The target is the chromophore lyase CpcS/CpeS from Cyanobacteriota.

Target sequence: MSEPTFPPADPAAFLALCSGEWMSLRSGFELSSSGDDDWHSSERGTVMVRSAPAEPGELGRLSVEAPGGLTTSLVFEQGGALSIQHGSDLQTGLWRFWPDGSFELILQQTDGLEVQERIWFTRPNLRLRSTTAVDSSGQPVQGSFSTDIRKVSKPAA

Starting binder sequence: HNLKFRPEVEELKEPTPDGLATLVRRIRIYNEKDEKVLEVNYYASKKYRFYMVRLKEYEGGKVVENEYKSDSKGFTSKPLKEEEL

Here is the predicted structure of the unmutated complex.
């Protein structure tokens, strides 16, 4: 594996840096809810991200393993198309790497919502993610923000 | 597994001075020398239906503050503040 420059200078380097085992601290917001105290939440969980070799025409591939062993496969095409396989379900969307070093995903869900996610690193081992689901009128209905801390191998005693 | 960074999480309910939002959560991230490297402040408004995150990143003897808002495209806006420590 090459030694990537930090911050990642191109989208392929960005995807490679995503690989790892992460402790995710997630804050969620229900923006369409009228409930007083239940409209935001805090979560903590482990997310495993693995990269796989790109095929011709692809930027890269990632697999994301959630608690319980469920794996989501993502295929990033060089032209900006994104495919996500979750079990037998296939979603499509778009990706974009921005000049500020952040990576954007735009996904269409079957419930008519559009999910917009922006991902970036402050350090090689600290990743941030902002996710907003919007309805057909563009109104945010749900949001989240994750702080991901990479788990590293314990030094020998 | 070890974590290179240690989080501290606070749940809060502090109105902003302008009253447009409420600070609801703060996460502070420390390195192995107990130096703060990141502070994440979460603001939300039920009335205006948004969330906003203000980030303080500590690196190289300086801090840079940035803002992300639920109706924006992340960090494409200018930094709010940059200071030497």
């Amino acid at each position: 594996m090459s030694e990537p420059t930090f911050p990642p200078a191109d989208p392929a380097a960005f995807l490679a840096l995503c690989s790892g085992e992460w402790m995710s601290l997630r804050s969620g917001f229900e923006l369409s809810s009228s409930g007083d105290d239940d409209w935001h939440s805090s979560e903590r969980g482990t997310v495993m991200v693995r990269s796989a070799p790109a095929e011709p025409g692809e930027l890269g591939r990632l697999s994301v393993e959630a608690p319980g062993g469920l794996t989501t496969s993502l295929v990033f095409e060089q032209g900006g198309a994104l495919s996500i396989q979750h079990g037998s379900d296939l979603q499509t969307g778009l990706w974009r790497f921005w000049p500020d070093g952040s990576f954007e995903l735009i996904l269409q869900q079957t419930d008519g919502l559009e999910v917009q996610e922006r991902i970036w690193f402050t350090r090689p081992n600290l990743r941030l993610r902002s996710t907003t689901a919007v309805d057909s009128s563009g109104q945010p209905v749900q949001g989240s923000f994750s702080t991901d801390i990479r788990k590293v191998s314990k030094p020998a005693a | 597994h070890n974590l290179k960074f240690r989080p501290e999480v606070e749940e809060l309910k502090e109105p902003t001075p302008d009253g447009l939002a409420t600070l609801v959560r703060r996460i502070r991230i420390y390195n192995e020398k107990d130096e703060k490297v990141l502070e994440v402040n979460y603001y939300a408004s039920k009335k205006y239906r948004f969330y906003m995150v203000r980030l303080k990143e500590y690196e190289g003897g300086k801090v840079v503050e940035n803002e992300y808002k639920s109706d924006s495209k992340g960090f494409t806006s200018k930094p709010l503040k940059e200071e030497e420590l």

All structures here are computed, so every effect on binding is a prediction rather than a measurement.

## Step 1: K46N

What happens when a binder loop trades lysine for the shorter, neutral asparagine? K46N leaves predicted binding about the same. Both side chains rest against target W39, while a hydrogen bond moves from the backbone of target G35 to that of S33. The starting design remains the parent sequence.

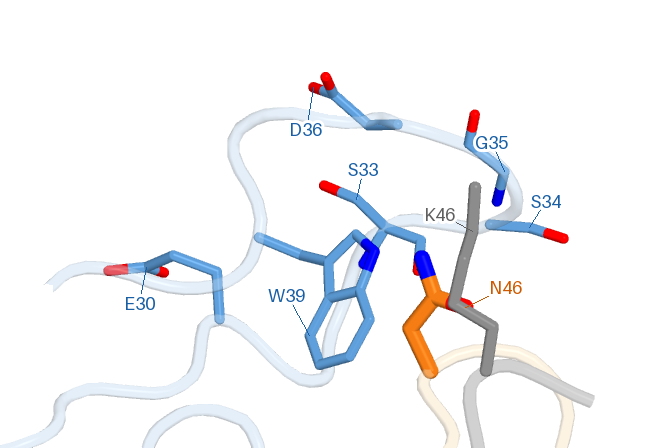
K46N, with the old side chain gray, the new one orange and target residues, including S33, G35 and W39, blue. Only one of the repeated predictions is pictured each time, with dashes for its possible hydrogen bonds; the text goes by what most predictions agree on, which may be fewer bonds.

## Step 2: F5N

Does binder loop position 5 need an aromatic ring? F5N has little effect on predicted binding and is not kept. The phenylalanine lies against target R123, N125 and L126, whereas the asparagine meets M23. Binder L3 takes up contact with target N125 and L126, which may compensate.

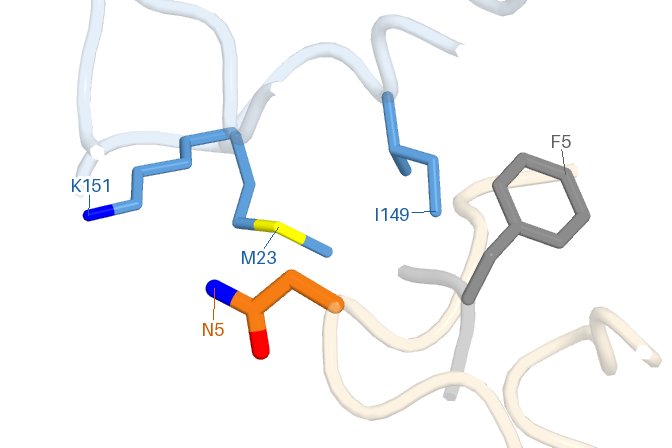
F5N near target M23, I149 and K151, with the old binder laid onto the new pose.

## Step 3: V53M

How does a longer nonpolar side chain fare in the binder's fourth strand? V53M is predicted to boost binding. Valine reaches only target F145, while methionine also reaches W120 and L128. Its flexible chain probably fills this hydrophobic patch more fully, although some contacts at the binder's N-terminus are lost. V53M joins the parent sequence.

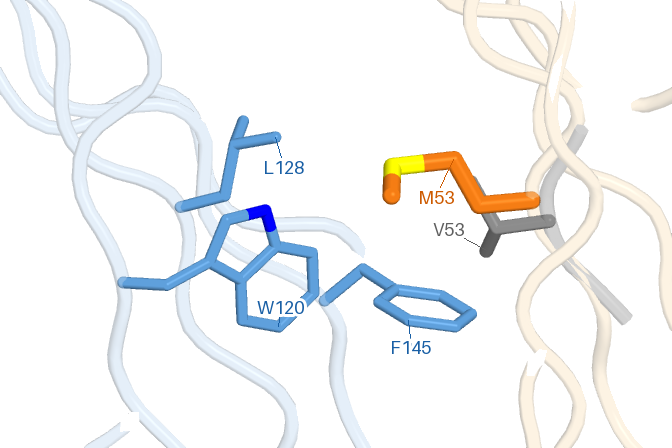
V53M with target W120, L128 and F145.

## Step 4: L38K

What does a positive charge do at position 38 in the binder's third strand? L38K is predicted to diminish binding. Leucine sits against target T122. Lysine hydrogen-bonds to that residue and touches target R123 and L126, but brings its charge close to the arginine's. Repulsion likely outweighs the new bond, and the parent sequence keeps L38.

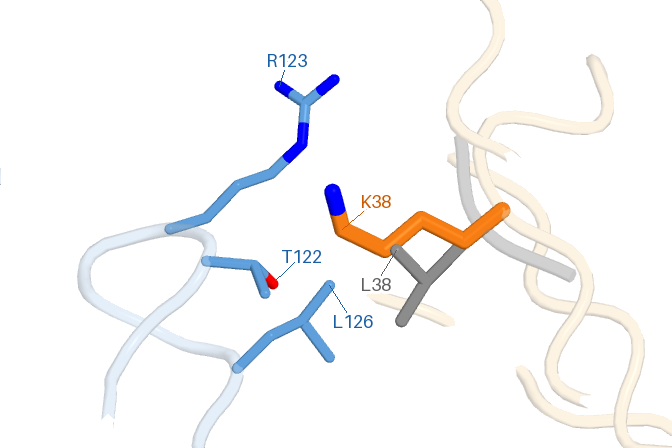
L38K with target T122, R123 and L126.

## Step 5: L3E

How does an acidic residue suit the binder's N-terminal loop? A boost in binding is predicted for L3E. The backbone hydrogen bond to target N125 persists, and glutamate adds a salt bridge with target R123. Elsewhere, binder E32 pairs with target K154. Complementing these basic residues may explain the gain, and L3E is carried forward.

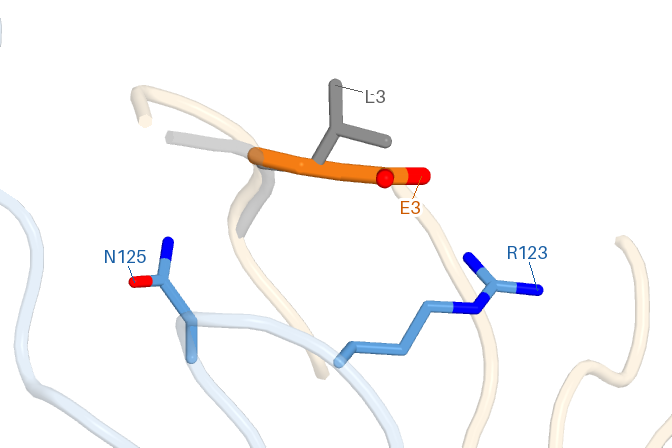
L3E beside target R123 and N125.

## Step 6: V24S

Can a small polar residue replace valine in the binder's second strand? With V24S, predicted binding holds steady. Serine touches target F29 and H40 just as valine does, suggesting that either small side chain fits here. The parent sequence retains V24.

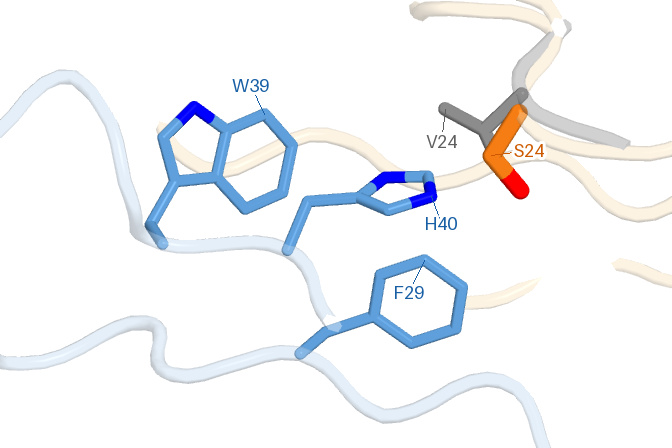
V24S with target F29, W39 and H40.

## Step 7: A44K

What follows when alanine in the binder's third strand becomes lysine? A44K is expected to diminish binding and is dropped. Alanine nestles against target F29 and W39, contacts that lysine gives up for a salt bridge with target D38. Binder K46 and R49 also lose hydrogen bonds to target S33 and P140, respectively. A long, charged chain seems to disturb the close fit that a methyl group allows.

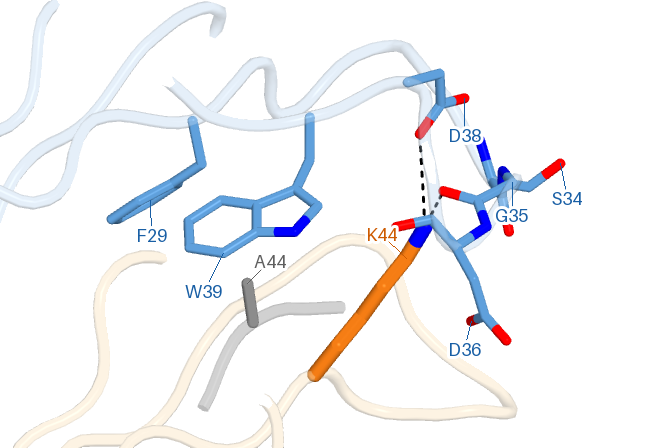
A44K among target residues including F29, D38 and W39.

## Step 8: F50Y

Does an added hydroxyl matter at position 50 in the binder's fourth strand? F50Y makes no appreciable difference to predicted binding. Either ring only grazes target L31, so the hydroxyl apparently has little to engage. The parent sequence keeps F50.

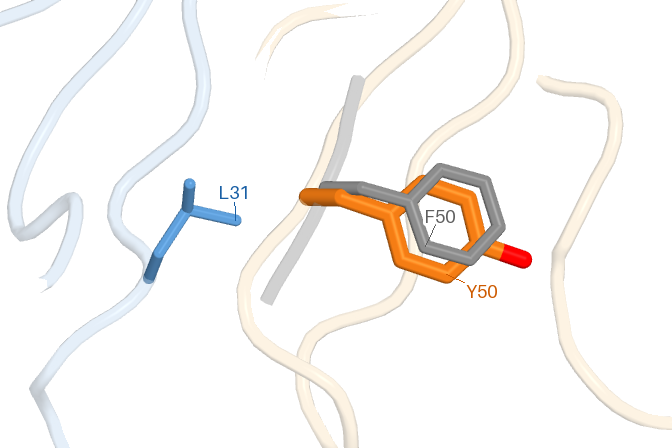
F50Y near target L31.

## Step 9: N2D

What about another negative charge in the binder's N-terminal loop? Predicted binding is essentially unchanged by N2D. The asparagine's backbone hydrogen bond to target K154 disappears, and aspartate only brushes target N125, V152 and K154, forming no salt bridge. The edit is set aside.

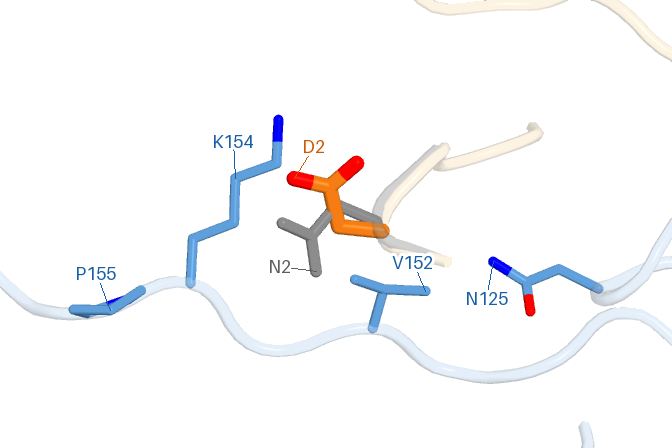
N2D with target N125, V152, K154 and P155.

## Step 10: L38N

How does a neutral polar residue fare at binder position 38? L38N leaves modelled binding about level and is not adopted. Asparagine replaces leucine's packing against target T122 with a hydrogen bond. Lysine makes such a bond too, which suggests that its penalty comes from charge or length rather than from the loss of leucine.

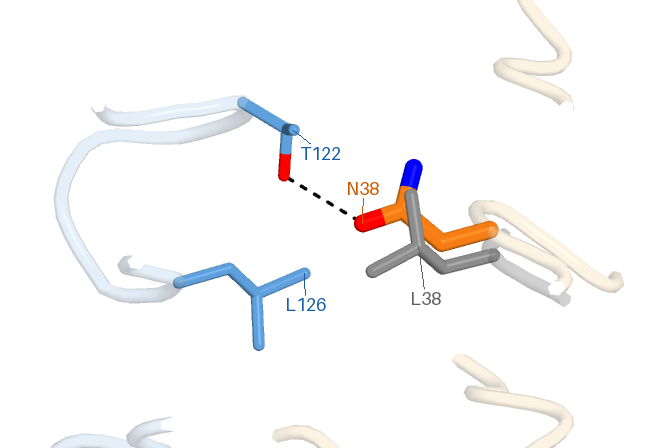
L38N with target T122 and L126.

## Step 11: M52L

Does a branched side chain change anything at position 52 in the binder's fourth strand? M52L is predicted to leave binding much as it is. Methionine and leucine both make only glancing contact with target F145. A hydrogen bond appears between binder H1 and target E3 without evident benefit, and the parent sequence retains M52.

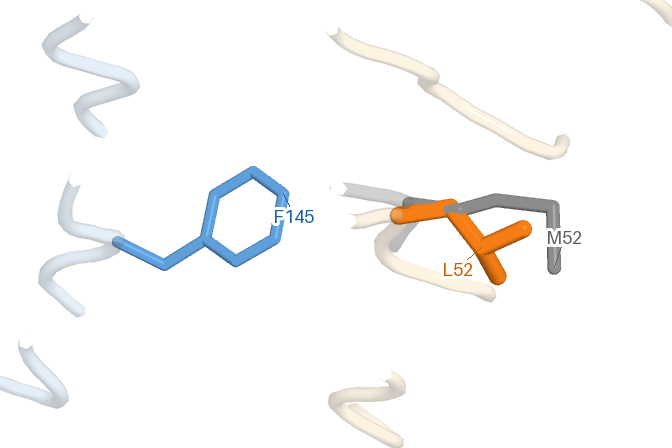
M52L near target F145.

## Step 12: D71I

What comes of swapping aspartate for isoleucine in a binder loop? The prediction for D71I is diminished binding. Aspartate scarcely reaches target P140, whereas isoleucine lies against target S130, T131, T132 and F145. However, binder S70 loses its hydrogen bond to target T132, and binder Y68 leaves target W120. This rearrangement may cost more than the new packing provides, so D71 stays.

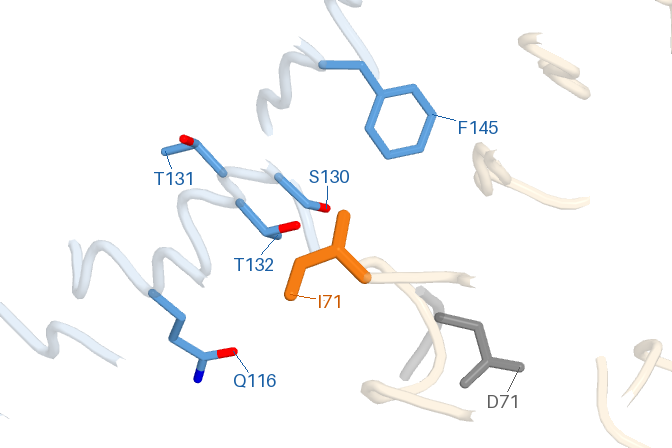
D71I near target S130, T131, T132 and F145, with the old binder laid onto the new pose.

## Step 13: Y51I

How does isoleucine compare with tyrosine in the binder's fourth strand? Y51I is predicted to boost binding. Isoleucine keeps tyrosine's contacts with target F29, T132, G143 and F145, giving up L31. Binder R25 and Y42 gain contacts with target L25, and binder V40 with target L128, though some hydrogen bonds elsewhere are lost. The smaller side chain may let the sheet settle more snugly. Y51I enters the parent sequence.

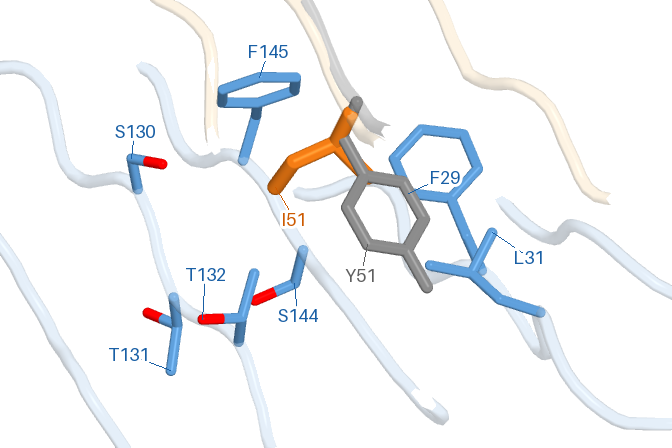
Y51I among target residues including F29, L31, T132 and F145.

## Step 14: V37A

What is the effect of trimming valine in the binder's third strand? V37A barely shifts predicted binding. Valine only skims target R123 and L126, and alanine still skims R123, so there is probably little packing to lose. The parent sequence keeps V37.

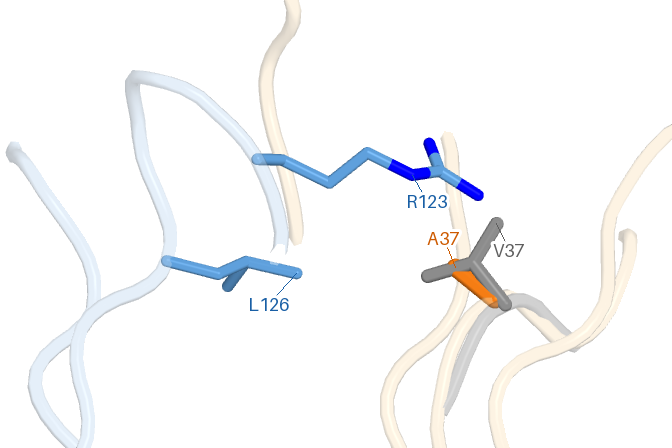
V37A near target R123 and L126.

## Step 15: E57H

Does the charge at position 57 in the binder's fourth strand matter? Binding is predicted to stay about the same with E57H. Histidine leans on target T122 as glutamate does, and neither forms a salt bridge with the target, so the acid appears dispensable. The edit is not carried forward.

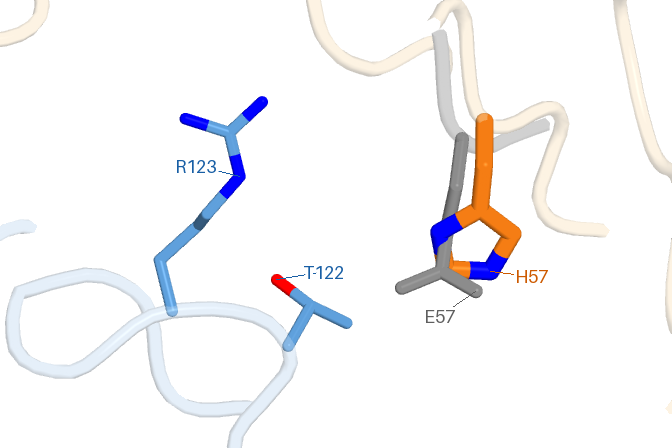
E57H with target T122 and R123.

## Step 16: Y42E

What happens when a tyrosine in the binder's third strand becomes glutamate? Y42E produces no clear change in predicted binding. Tyrosine hydrogen-bonds to target T147 and the L25 backbone, and contacts S27, F145 and S146. Glutamate keeps the F145 contact and bonds to target S27, while binder R25 takes over the bond to target L25. These exchanges may balance out, and Y42 stays.

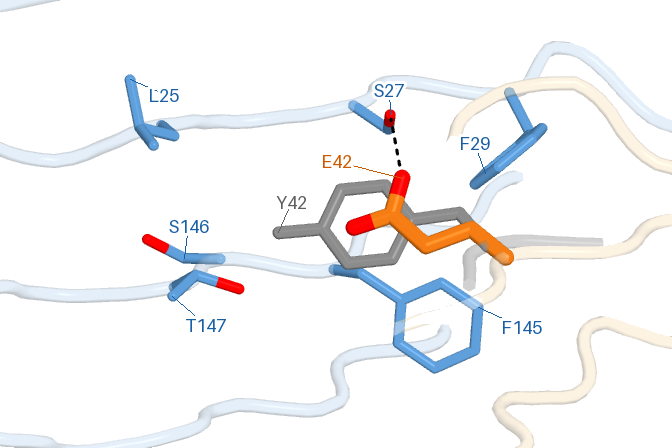
Y42E among target residues including L25, S27, F145 and T147.

## Step 17: R49N

Can asparagine stand in for arginine in the binder's fourth strand? R49N is about neutral for predicted binding. Both residues hydrogen-bond to the backbones of target L31 and P140, while packing shifts from target L31 and S32 to Q139. Those bonds apparently need no positive charge. The parent sequence retains R49.

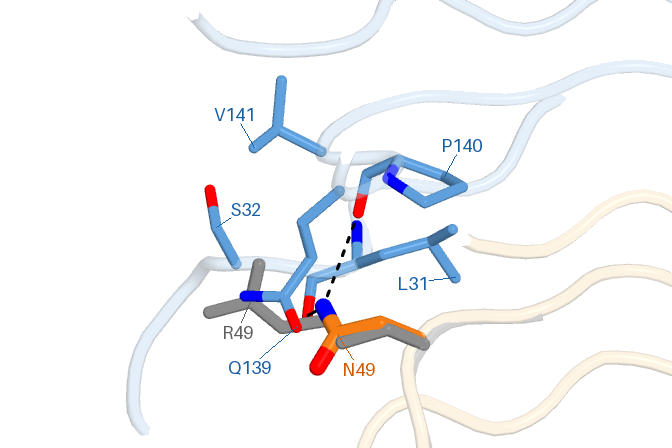
R49N with target L31, S32, Q139 and P140.

## Step 18: M52L

Does M52L behave differently now that its binder neighbor is I51? Predicted binding again remains about the same. Each side chain at position 52 hardly meets target F145, which likely explains the indifference, and the edit is not kept.

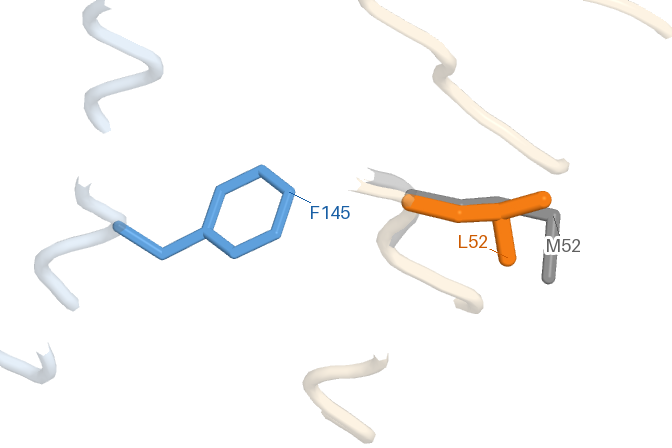
M52L beside target F145.

## What the target wants from a binder

The best design overall carries V53M, L3E and Y51I, which together are predicted to boost binding greatly over the start. Its interface is modelled with confidence.

Final binder sequence: HNEKFRPEVEELKEPTPDGLATLVRRIRIYNEKDEKVLEVNYYASKKYRFIMMRLKEYEGGKVVENEYKSDSKGFTSKPLKEEEL

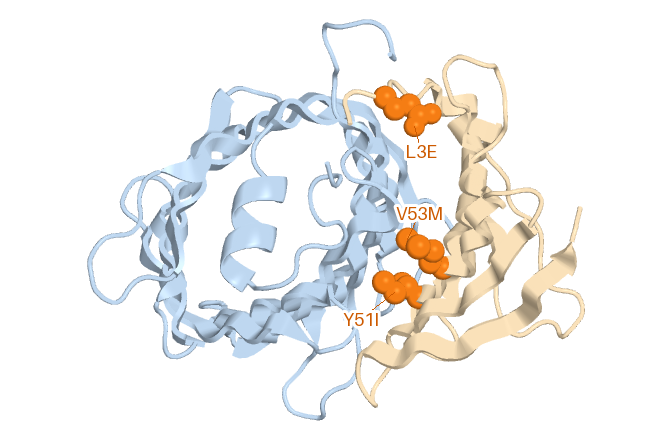
The whole final complex, with the target pale blue, the binder pale orange and the changed side chains E3, I51 and M53 as orange spheres.

The predictions favor a binder sheet with well-fitted nonpolar side chains: methionine at 53 to span target W120, L128 and F145, isoleucine at 51 against target F29 and F145, and a small alanine at 44 against target F29 and W39. Binder P7, I27 and I29 extend this packing across target L25, L126 and I149, though no edit tests them.

Near target R123, the predictions favor glutamate at binder position 3. Its salt bridge is absent from the final model, so the reason remains uncertain. Binder positions 42, 46 and 49 supply hydrogen bonds and each tolerate another polar residue, while the edits at peripheral positions 37, 50 and 52 change little.

The predictions disfavor lysine at binder position 38 beside target R123, lysine in the close fit at binder position 44, and isoleucine at binder position 71, where added packing comes with the loss of neighboring contacts.